Interviewer: The target is a YbaK/EbsC family protein from Photobacterium damselae.

Target sequence: MPYQEWQHEDILDFTTDAIVAERLGWTAAPTKSLFLKIKGGGYCLLLTHRDNRLNSKQIKQAIGKRVSVCSDEEMIEQIHCVPGAVCPFSLPQHITLLVDPDIYNYQEIMFTPGKPDHTFAFATEQLPLLLGQLNNPVVLLTPDKSESITTL

Starting minibinder sequence: QETRRYSLSSKDDAREFLARIMGHQIATQYEVAAERAKKLSEEEREKYLEDFFKAVYSVKDFLLRLLQ

This is the structural model for those sequences.
């Protein structure tokens, strides 16, 4: 299965994101990685679609605890990453990776390898193979059907 | 700017892809840690850098296993 890699200018705002995406013809779904602190102690990282909101109820169903988004300073202290450019594949092995099942609705996903001037894309069906190479605990969240219920 | 295409058809391809990703991330983590260390007292700096190198070393051990 192929994957793609690009080097480009730093993407630090929505305007630059749009310019680069149009120029490079990006069609893969953009993802984000949210660094979360667990109520009661510990940390996890959520891999999700850029446009999705944090669903604390969905996470509580999976790990039994509520979470909140860490501050930029806490992220820097704990995983030494650039805020806004977190990579899910290079974290200390005690950080649990949470995977939003919604990303499997997209044929390709894209992410940063921790640098705002680099982007990778690959077929989403290969994500389990990549995650399987990591030492981190990985939890696939259960789809939250309440998020898909329309308030007509 | 460059575009590269790679195959993810095997464990070896996946390991190579992850090694490339982790190389970028580790380089960035070094820069971030160095900047933060400048703002700490000498005692805090030594402890911070010790913890940082333990974390990066753990990733290195992971990468070395991927190459076997």
């Amino acid at each position: 299965m192929p994957y793609q890699e690009w080097q480009h200018e730093d993407i630090l705002d929505f305007t630059t994101d749009a310019i680069v995406a149009e120029r490079l013809g990006w069609t893969a779904a953009p993802t984000k990685s949210l660094f979360l602190k667990i109520k009661g102690g510990g940390y996890c990282l959520l891999l999700t679609h850029r446009d999705n909101r944090l669903n604390s109820k969905q996470i509580k169903q999976a790990i039994g605890k509520r979470v909140s988004v860490c501050s930029d300073e806490e992220m820097i202290e704990q995983i030494h990453c650039v805020p806004g450019a977190v990579c899910p594949f290079s974290l200390p092995q005690h950080i649990t990776l949470l995977v939003d099942p919604d990303i499997y609705n997209y044929q390709e996903i894209m992410f940063t390898p921790g640098k705002p001037d680099h982007t990778f894309a690959f077929a989403t069906e290969q994500l389990p193979l990549l995650l399987g190479q990591l030492n981190n605990p990985v939890v696939l969240l259960t789809p939250d059907k309440s998020e898909s219920i329309t308030t007509l | 700017q460059e575009t590269r295409r790679y195959s993810l058809s095997s464990k070896d391809d996946a390991r190579e892809f992850l090694a490339r990703i982790m190389g970028h991330q580790i380089a960035t983590q070094y820069e971030v840690a160095a900047e933060r260390a400048k703002k700490l007292s000498e005692e805090e700096r030594e402890k911070y850098l010790e913890d940082f190198f333990k974390a990066v070393y753990s990733v290195k051990d992971f990468l070395l296993r991927l190459l076997q």

Designer: None of these binders has been made or tested, so every structure and outcome here is a prediction.

Interviewer: The first candidate is Q25K/R36K, in the binder's first helix. Gln25 touches the target's Ser90 and Pro113 backbone, and Arg36 forms salt bridges with its Glu73 and Glu77. Does predicted binding match, exceed or fall short of the start?

Designer: It falls short, and the start remains the working design. No reliable pose emerges, so the contacts can't show which lysine is responsible.

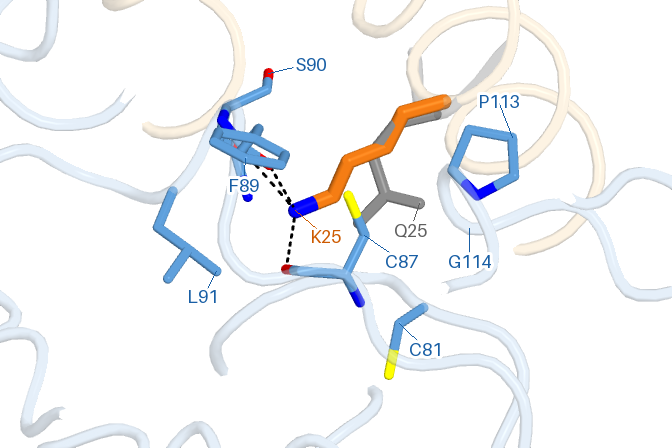
Q25K near the target's Ser90 and Pro113, with the old side chain gray, the new one orange and target residues blue. The close-ups each come from a single predicted structure, whose polar contacts are dashed; only those that persist from model to model count as bonds in the text.

Interviewer: In R15S/Y48F, Arg15 only grazes the target's Gln133, while Tyr48, in the second helix, packs against and hydrogen-bonds to its His80. Does this outperform the working design?

Designer: No, predicted binding is on par, so neither replacement stays. Ser15 remains peripheral, and Phe48 keeps the packing without the hydrogen bond. The ring may matter more than its hydroxyl.

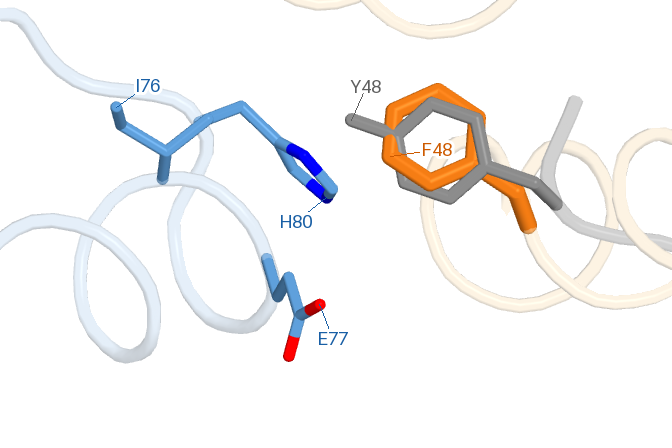
Y48F beside the target's Ile76, Glu77 and His80.

Interviewer: Is V32L/F62Y an upgrade? Val32 rests on the target's Ile76 and His80, and Phe62 on its Gln133, Leu134 and Asn135.

Designer: More of a sidegrade in the predictions. Leu32 shifts to the target's Cys81 and Val82, and Tyr62 adds hydrogen bonds to the backbone of its Gln133 and Leu134. The binder's Arg36 loses its salt bridge to the target's Glu77, so gains and losses may cancel.

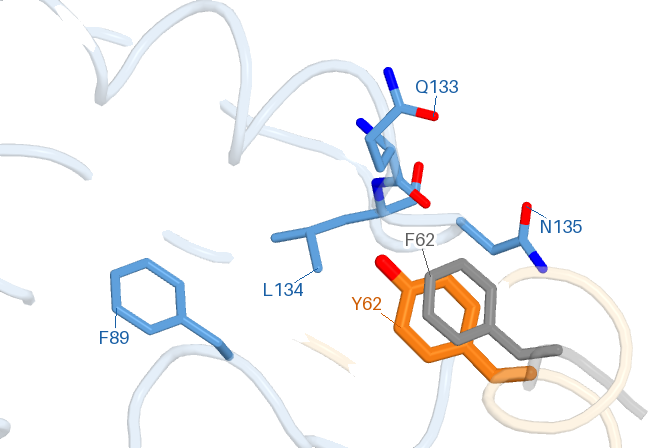
F62Y beside the target's Gln133, Leu134 and Asn135.

Interviewer: Would you keep or drop S7P/F17Y? Ser7 brushes the target's N-terminus, and Phe17 sits among its Tyr3, Phe111, Phe120, Phe122 and Leu130.

Designer: Modelled binding hardly shifts, so the working design stands. Pro7 makes little contact. Tyr17 hydrogen-bonds to the target's Ala121 backbone but leaves its Phe111 and Leu130, apparently an even trade.

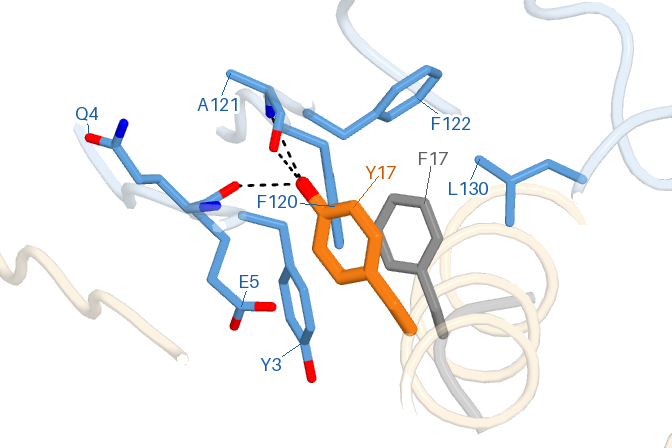
F17Y among the target's Tyr3, Phe120, Ala121 and Phe122.

Interviewer: How does Q1N/Q29R compare? Gln1 hydrogen-bonds to the target's Arg23, while Gln29 bonds to its Ile79 backbone and packs on its His80.

Designer: It retains about the same predicted binding and isn't adopted. Asn1 touches the target's Leu24 instead. Arg29 keeps the old contacts and reaches the target's Ser90 backbone, so a longer hydrogen-bond donor seems to fit without helping.

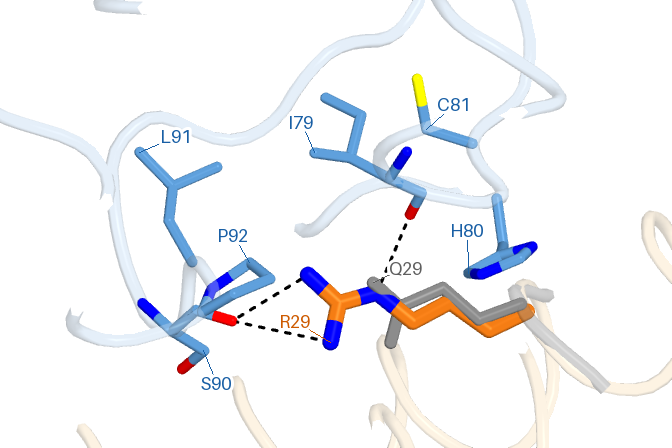
Q29R near the target's Ile79, His80 and Ser90.

Interviewer: M22L/R36Y replaces Met22, which lies against the target's Ser90, and Arg36, the partner of its Glu73 and Glu77. Is it predicted to bind better?

Designer: No, the prediction is level, and we set it aside. Leu22 keeps the same contact. Tyr36 hydrogen-bonds to the target's Glu73 and packs along its Ile76 and Glu77, which may compensate for the lost salt bridges.

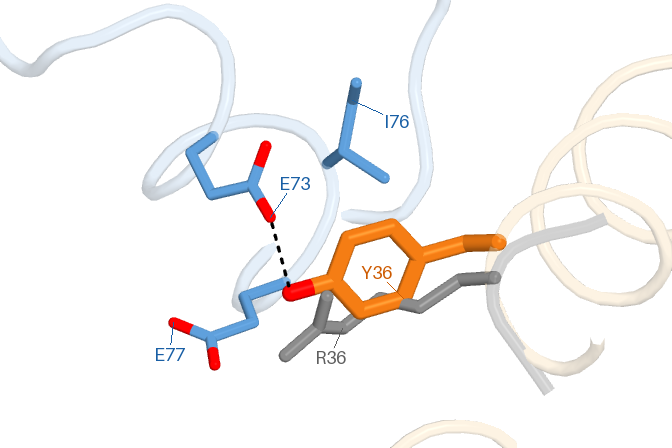
R36Y against the target's Glu73, Ile76 and Glu77.

Interviewer: Is I21V/H24I/A55F an upgrade? Ile21 contacts the target's Phe89, Phe111, Pro113 and Phe120, and His24 its Pro113, Lys115, His118 and Phe120. Ala55, in the second helix, scarcely reaches its Pro92.

Designer: Yes, a large predicted upgrade, and it becomes the working design. Val21 keeps the same partners, Ile24 keeps all but His118, and Phe55 spreads over the target's Ser90, Leu91 and Pro92. The ring plausibly covers surface that alanine left bare, though the three replacements share the credit.

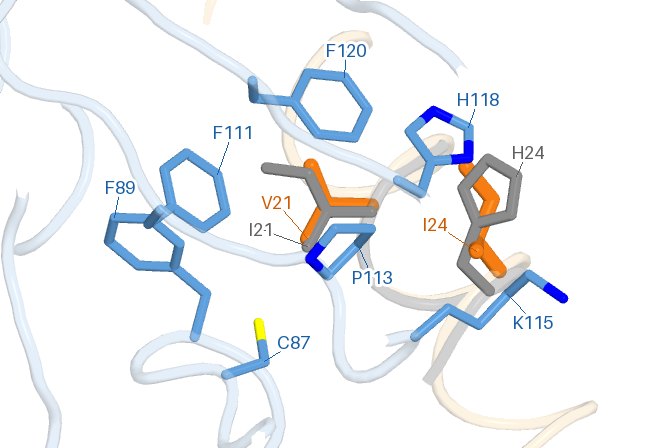
I21V and H24I beside the target's Phe89, Phe111, Pro113 and Phe120.

Interviewer: Keep or drop A14L/Q25A? Ala14 touches the target's Leu129, and Gln25 now lies against its Cys87, Ser90 and Pro113.

Designer: Keep it as the working design, since predicted binding improves. Leu14 extends to the target's Leu130, while Ala25 touches its Cys87 and makes a backbone hydrogen bond with its Pro113. Extra hydrophobic contact could help, as could a small, helix-friendly residue against the target's loops.

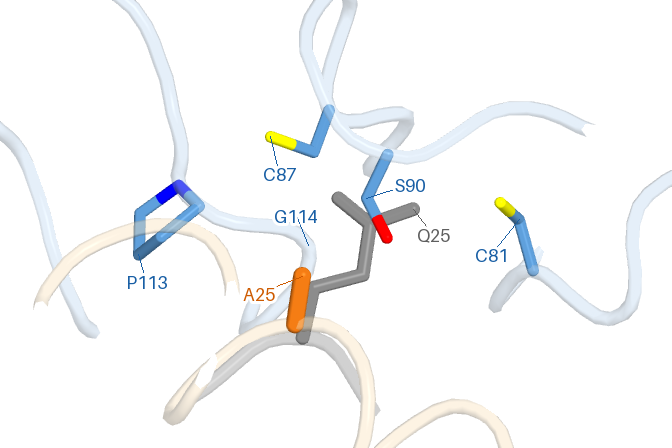
Q25A near the target's Cys87, Ser90 and Pro113.

Interviewer: Where does E2Y/V32S land? Glu2 skims the target's Gln7, and Val32 packs on its Ile76, His80, Cys81 and Val82.

Designer: Level in the predictions, so nothing changes. Tyr2 settles on the target's Glu5 and Gln7, while Ser32 trades its packing for a hydrogen bond to the target's Cys81 backbone. Position 32 looks tolerant, unless the tyrosine masks a loss.

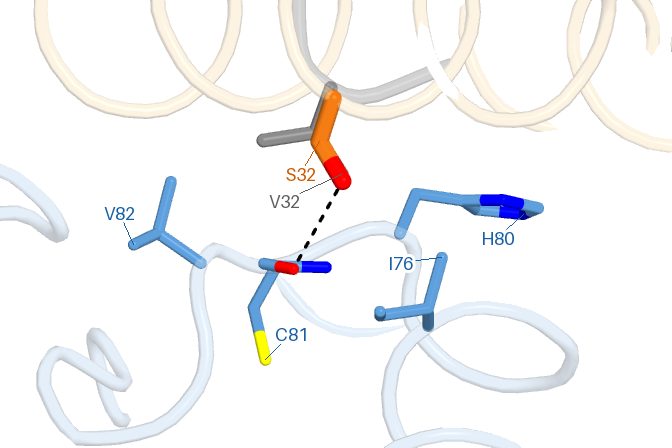
V32S beside the target's Ile76, His80, Cys81 and Val82.

Interviewer: Does L14Y/R20Y/F55M beat the working design? Leu14 touches the target's Leu129 and Leu130, Arg20 pairs with its Glu5 and packs on its Phe120, and Phe55 covers its His80 and Ser90 through Pro92.

Designer: No, it is predicted to underperform and is discarded. Tyr14 adds contacts with the target's Met1 and Gln126, but Tyr20 reduces the salt bridge to a hydrogen bond, and Met55 loses the target's Ser90 and Leu91. Either loss might outweigh the gain.

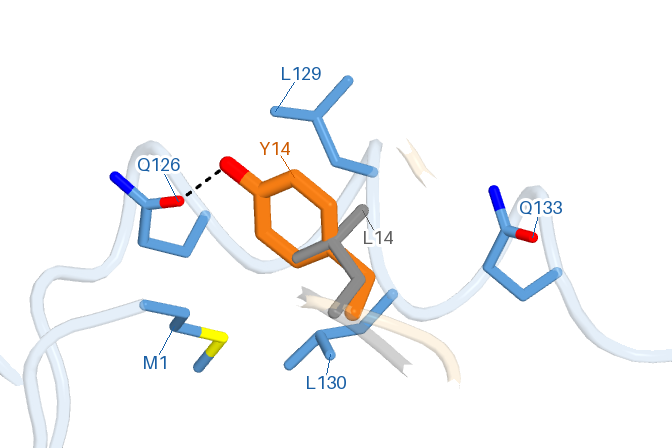
L14Y among the target's Met1, Gln126, Leu129 and Leu130.

Interviewer: Is E2L/R5E an upgrade? In the binder's N-terminal loop, Glu2 and Arg5 only brush the target's Gln7 and Gln4, respectively.

Designer: A predicted sidegrade, which we leave behind. Leu2 hardly touches the target, and Glu5 of the binder finds no stable partner. These positions probably contribute little.

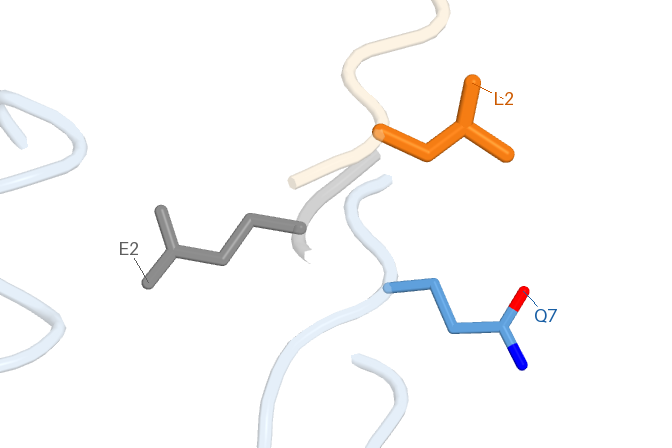
E2L near the target's Gln7, with the old binder laid onto the new pose.

Interviewer: Would you keep R20E/F55Q? Arg20 has its salt bridge to the target's Glu5, and Phe55 lies across the target's His80 and Ser90 through Pro92.

Designer: Drop it, because modelled binding suffers. Glu20 hydrogen-bonds to the target's Tyr3 but puts a negative charge near its Glu5. Gln55 bonds to the target's Ser90 backbone yet packs only on its Pro92. Repulsion and reduced packing are both plausible causes.

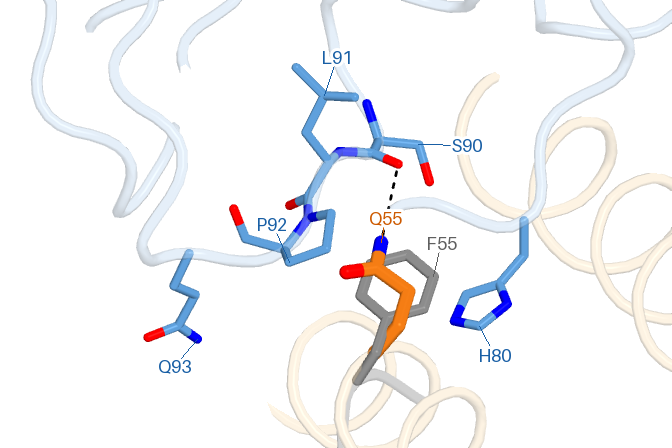
F55Q beside the target's Ser90, Leu91 and Pro92.

Interviewer: How about R20K/Q29N? Arg20 pairs with the target's Glu5, while Gln29 hydrogen-bonds to its Ile79 and Ser90 and touches its His80 and Cys81.

Designer: Predicted binding is retained, and the working design stays. Lys20 preserves the salt bridge and adds a hydrogen bond to the target's Tyr3, suggesting that either positive residue serves. The shorter Asn29 bonds to the target's His80 backbone instead.

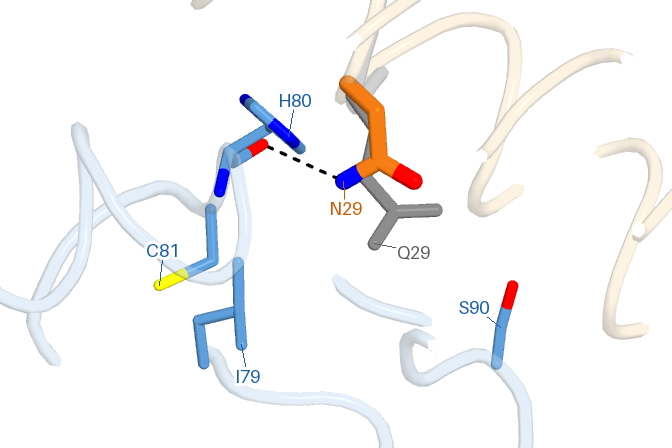
Q29N near the target's Ile79, His80, Cys81 and Ser90.

Interviewer: Is D12E/Y48Q/F52Y predicted to bind better? Asp12 has no lasting contact. Tyr48 packs on the target's Glu77 and His80 and hydrogen-bonds to its Ile76 and His80, while Phe52 also rests on that histidine.

Designer: No, it is predicted to do far worse and is rejected. Glu12 stays free. Gln48 and Tyr52 still touch the target's His80, but position 48 loses its other contacts. Since phenylalanine was tolerated there, I suspect the missing ring, though the new hydroxyl at 52 could also hurt.

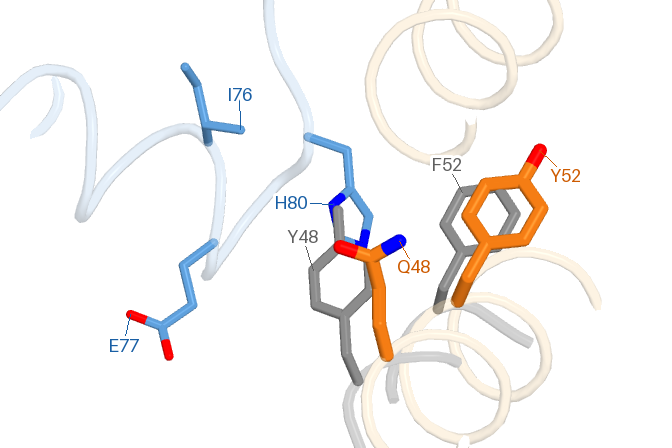
Y48Q and F52Y around the target's Ile76, Glu77 and His80.

Interviewer: Is K11Y/S58Q an upgrade? Lys11 has no regular partner, and Ser58 just grazes the target's Gln93.

Designer: The predictions make it a sidegrade, so it isn't carried forward. Tyr11 packs against and hydrogen-bonds to the target's Gln133, and Gln58 bonds to the backbone of its Leu91 and Gln93. Such bonds may merely replace ones made with water.

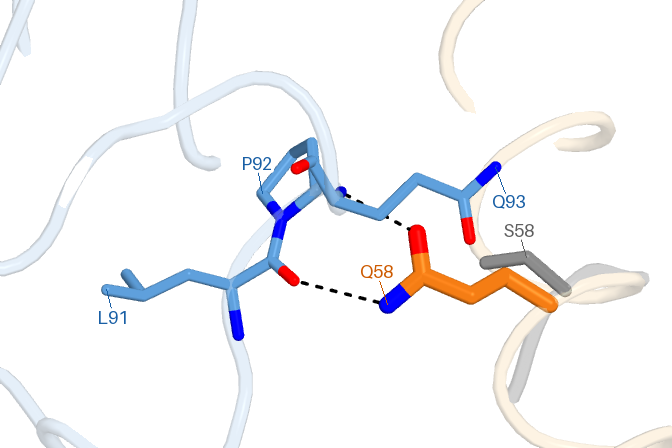
S58Q beside the target's Leu91, Pro92 and Gln93.

Interviewer: Keep or drop D13M/L14E? Asp13 skims the target's Met1, and Leu14 packs on its Leu129 and Leu130.

Designer: Predicted binding barely moves, so we stay put. Met13 remains marginal, and Glu14 leaves the target's leucines for its Met1. Leu14 therefore looks dispensable, which hints that Ala25 mattered in their joint gain.

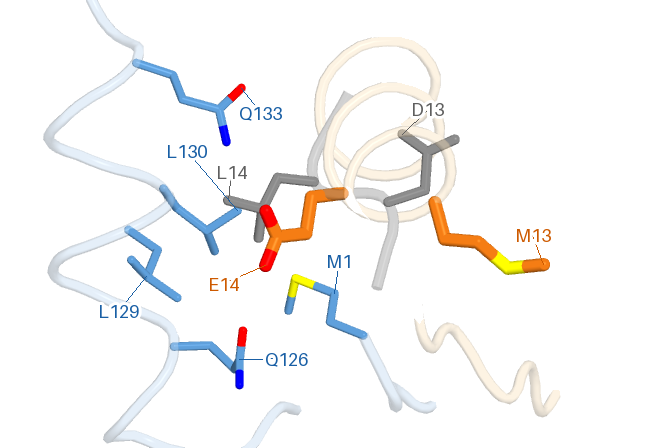
L14E and D13M near the target's Met1, Leu129 and Leu130.

Interviewer: How does R4N/L66Y compare? Arg4 now only brushes the target's Gln4 and Glu5, and Leu66, near the binder's C-terminus, its Gln133.

Designer: It exceeds the working design in predicted binding and takes its place. Neither new residue holds a steady contact, so their own interactions don't explain it. Elsewhere, the binder's Leu8, Arg15 and Leu18 gain packing on the target's Leu129, Gln133 and Leu134, respectively, perhaps through a small shift in pose.

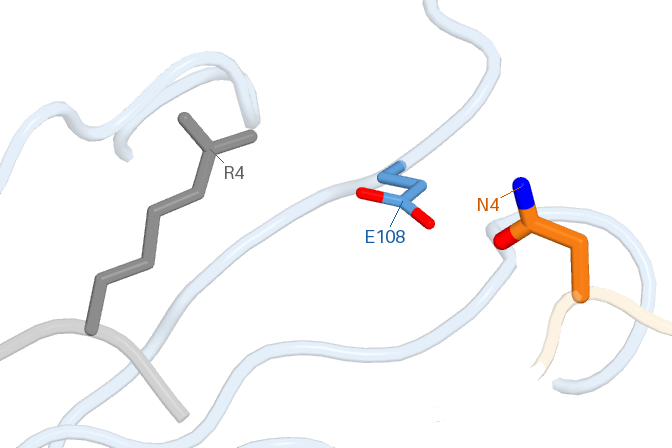
R4N with the target's Glu108, the old binder laid onto the new pose.

Interviewer: Does N4R/R15Q/F17L outperform that? Asn4 is free, Arg15 packs on the target's Gln133, and Phe17 contacts its Met1, Tyr3, Phe111, Phe120 and Leu130.

Designer: No, it underperforms in the predictions and is dropped. Arg4 makes a backbone hydrogen bond with the target's Glu5, and Gln15 bonds to its Gln133, but Leu17 loses its Met1 and Phe111. Leucine may underfill this aromatic pocket, although restoring Arg4 could also undo the previous gain.

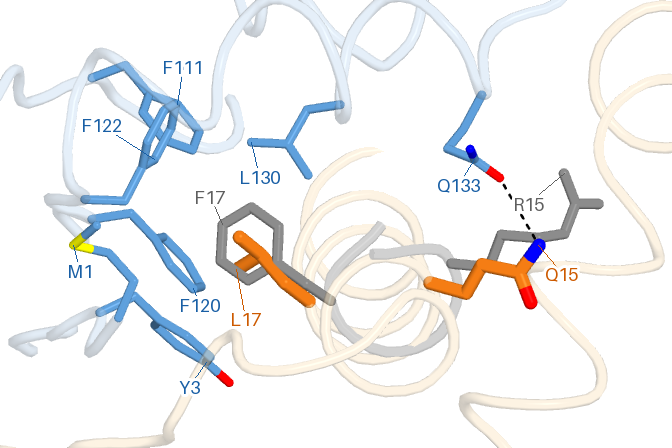
F17L and R15Q with the target's Tyr3, Phe111, Phe120 and Gln133.

Interviewer: Is D13E/M22I an upgrade? Asp13 now packs on the target's Met1, and Met22 lightly touches its Phe89, Ser90 and Leu134.

Designer: Yes, a predicted upgrade, and both replacements stay. Glu13 and Ile22 keep the same partners, while the binder's Phe62 takes over from Leu18 against the target's Leu134. The contacts offer no clear explanation, though glutamate generally suits a helix better than aspartate.

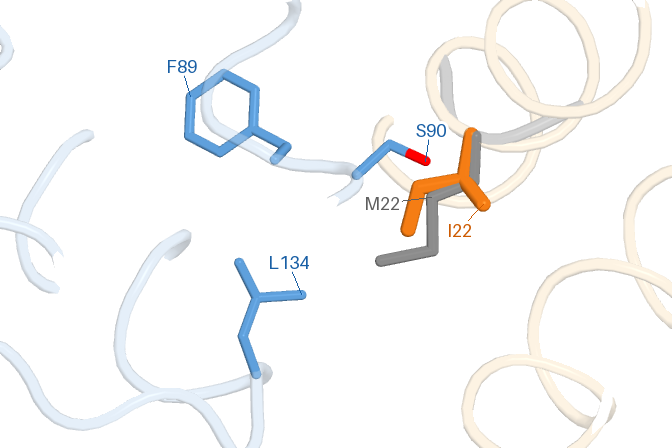
M22I near the target's Phe89, Ser90 and Leu134.

Interviewer: Which design is best overall?

Designer: That one, with a confidently modelled interface and far better predicted binding than the start. It carries R4N/D13E/A14L/I21V/M22I/H24I/Q25A/A55F/L66Y.

Final sequence: QETNRYSLSSKDELREFLARVIGIAIATQYEVAAERAKKLSEEEREKYLEDFFKFVYSVKDFLLRYLQ

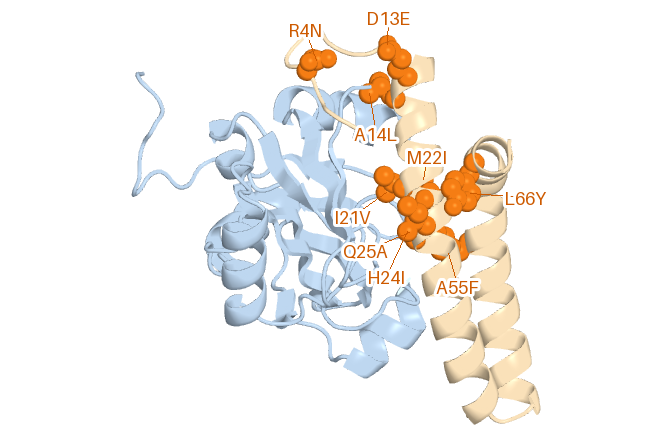
The final complex, with the target pale blue, the binder pale orange and side chains that differ from the start as orange spheres.

Interviewer: What does this target want from a binder?

Designer: The predictions favor a hydrophobic face on the first helix, with an aromatic residue at 17 and compact aliphatic ones at 21 and 24, against the target's patch around Phe111, Pro113 and Phe120. They favor a small residue at 25 and a positive charge at 20, facing the target's Glu5. On the second helix, they favor rings at 48 and 52 against the target's His80, and phenylalanine at 55 over its Ser90 through Pro92.

Binder positions 14, 29 and 32 look more forgiving, position 36 accepts arginine or tyrosine, and extra peripheral hydrogen bonds bring little. Most lessons come from combined replacements, so individual blame is uncertain, but the predictions argue against lysines at 25 and 36 together, an acid at 20, and giving up the rings at 17, 48 or 55.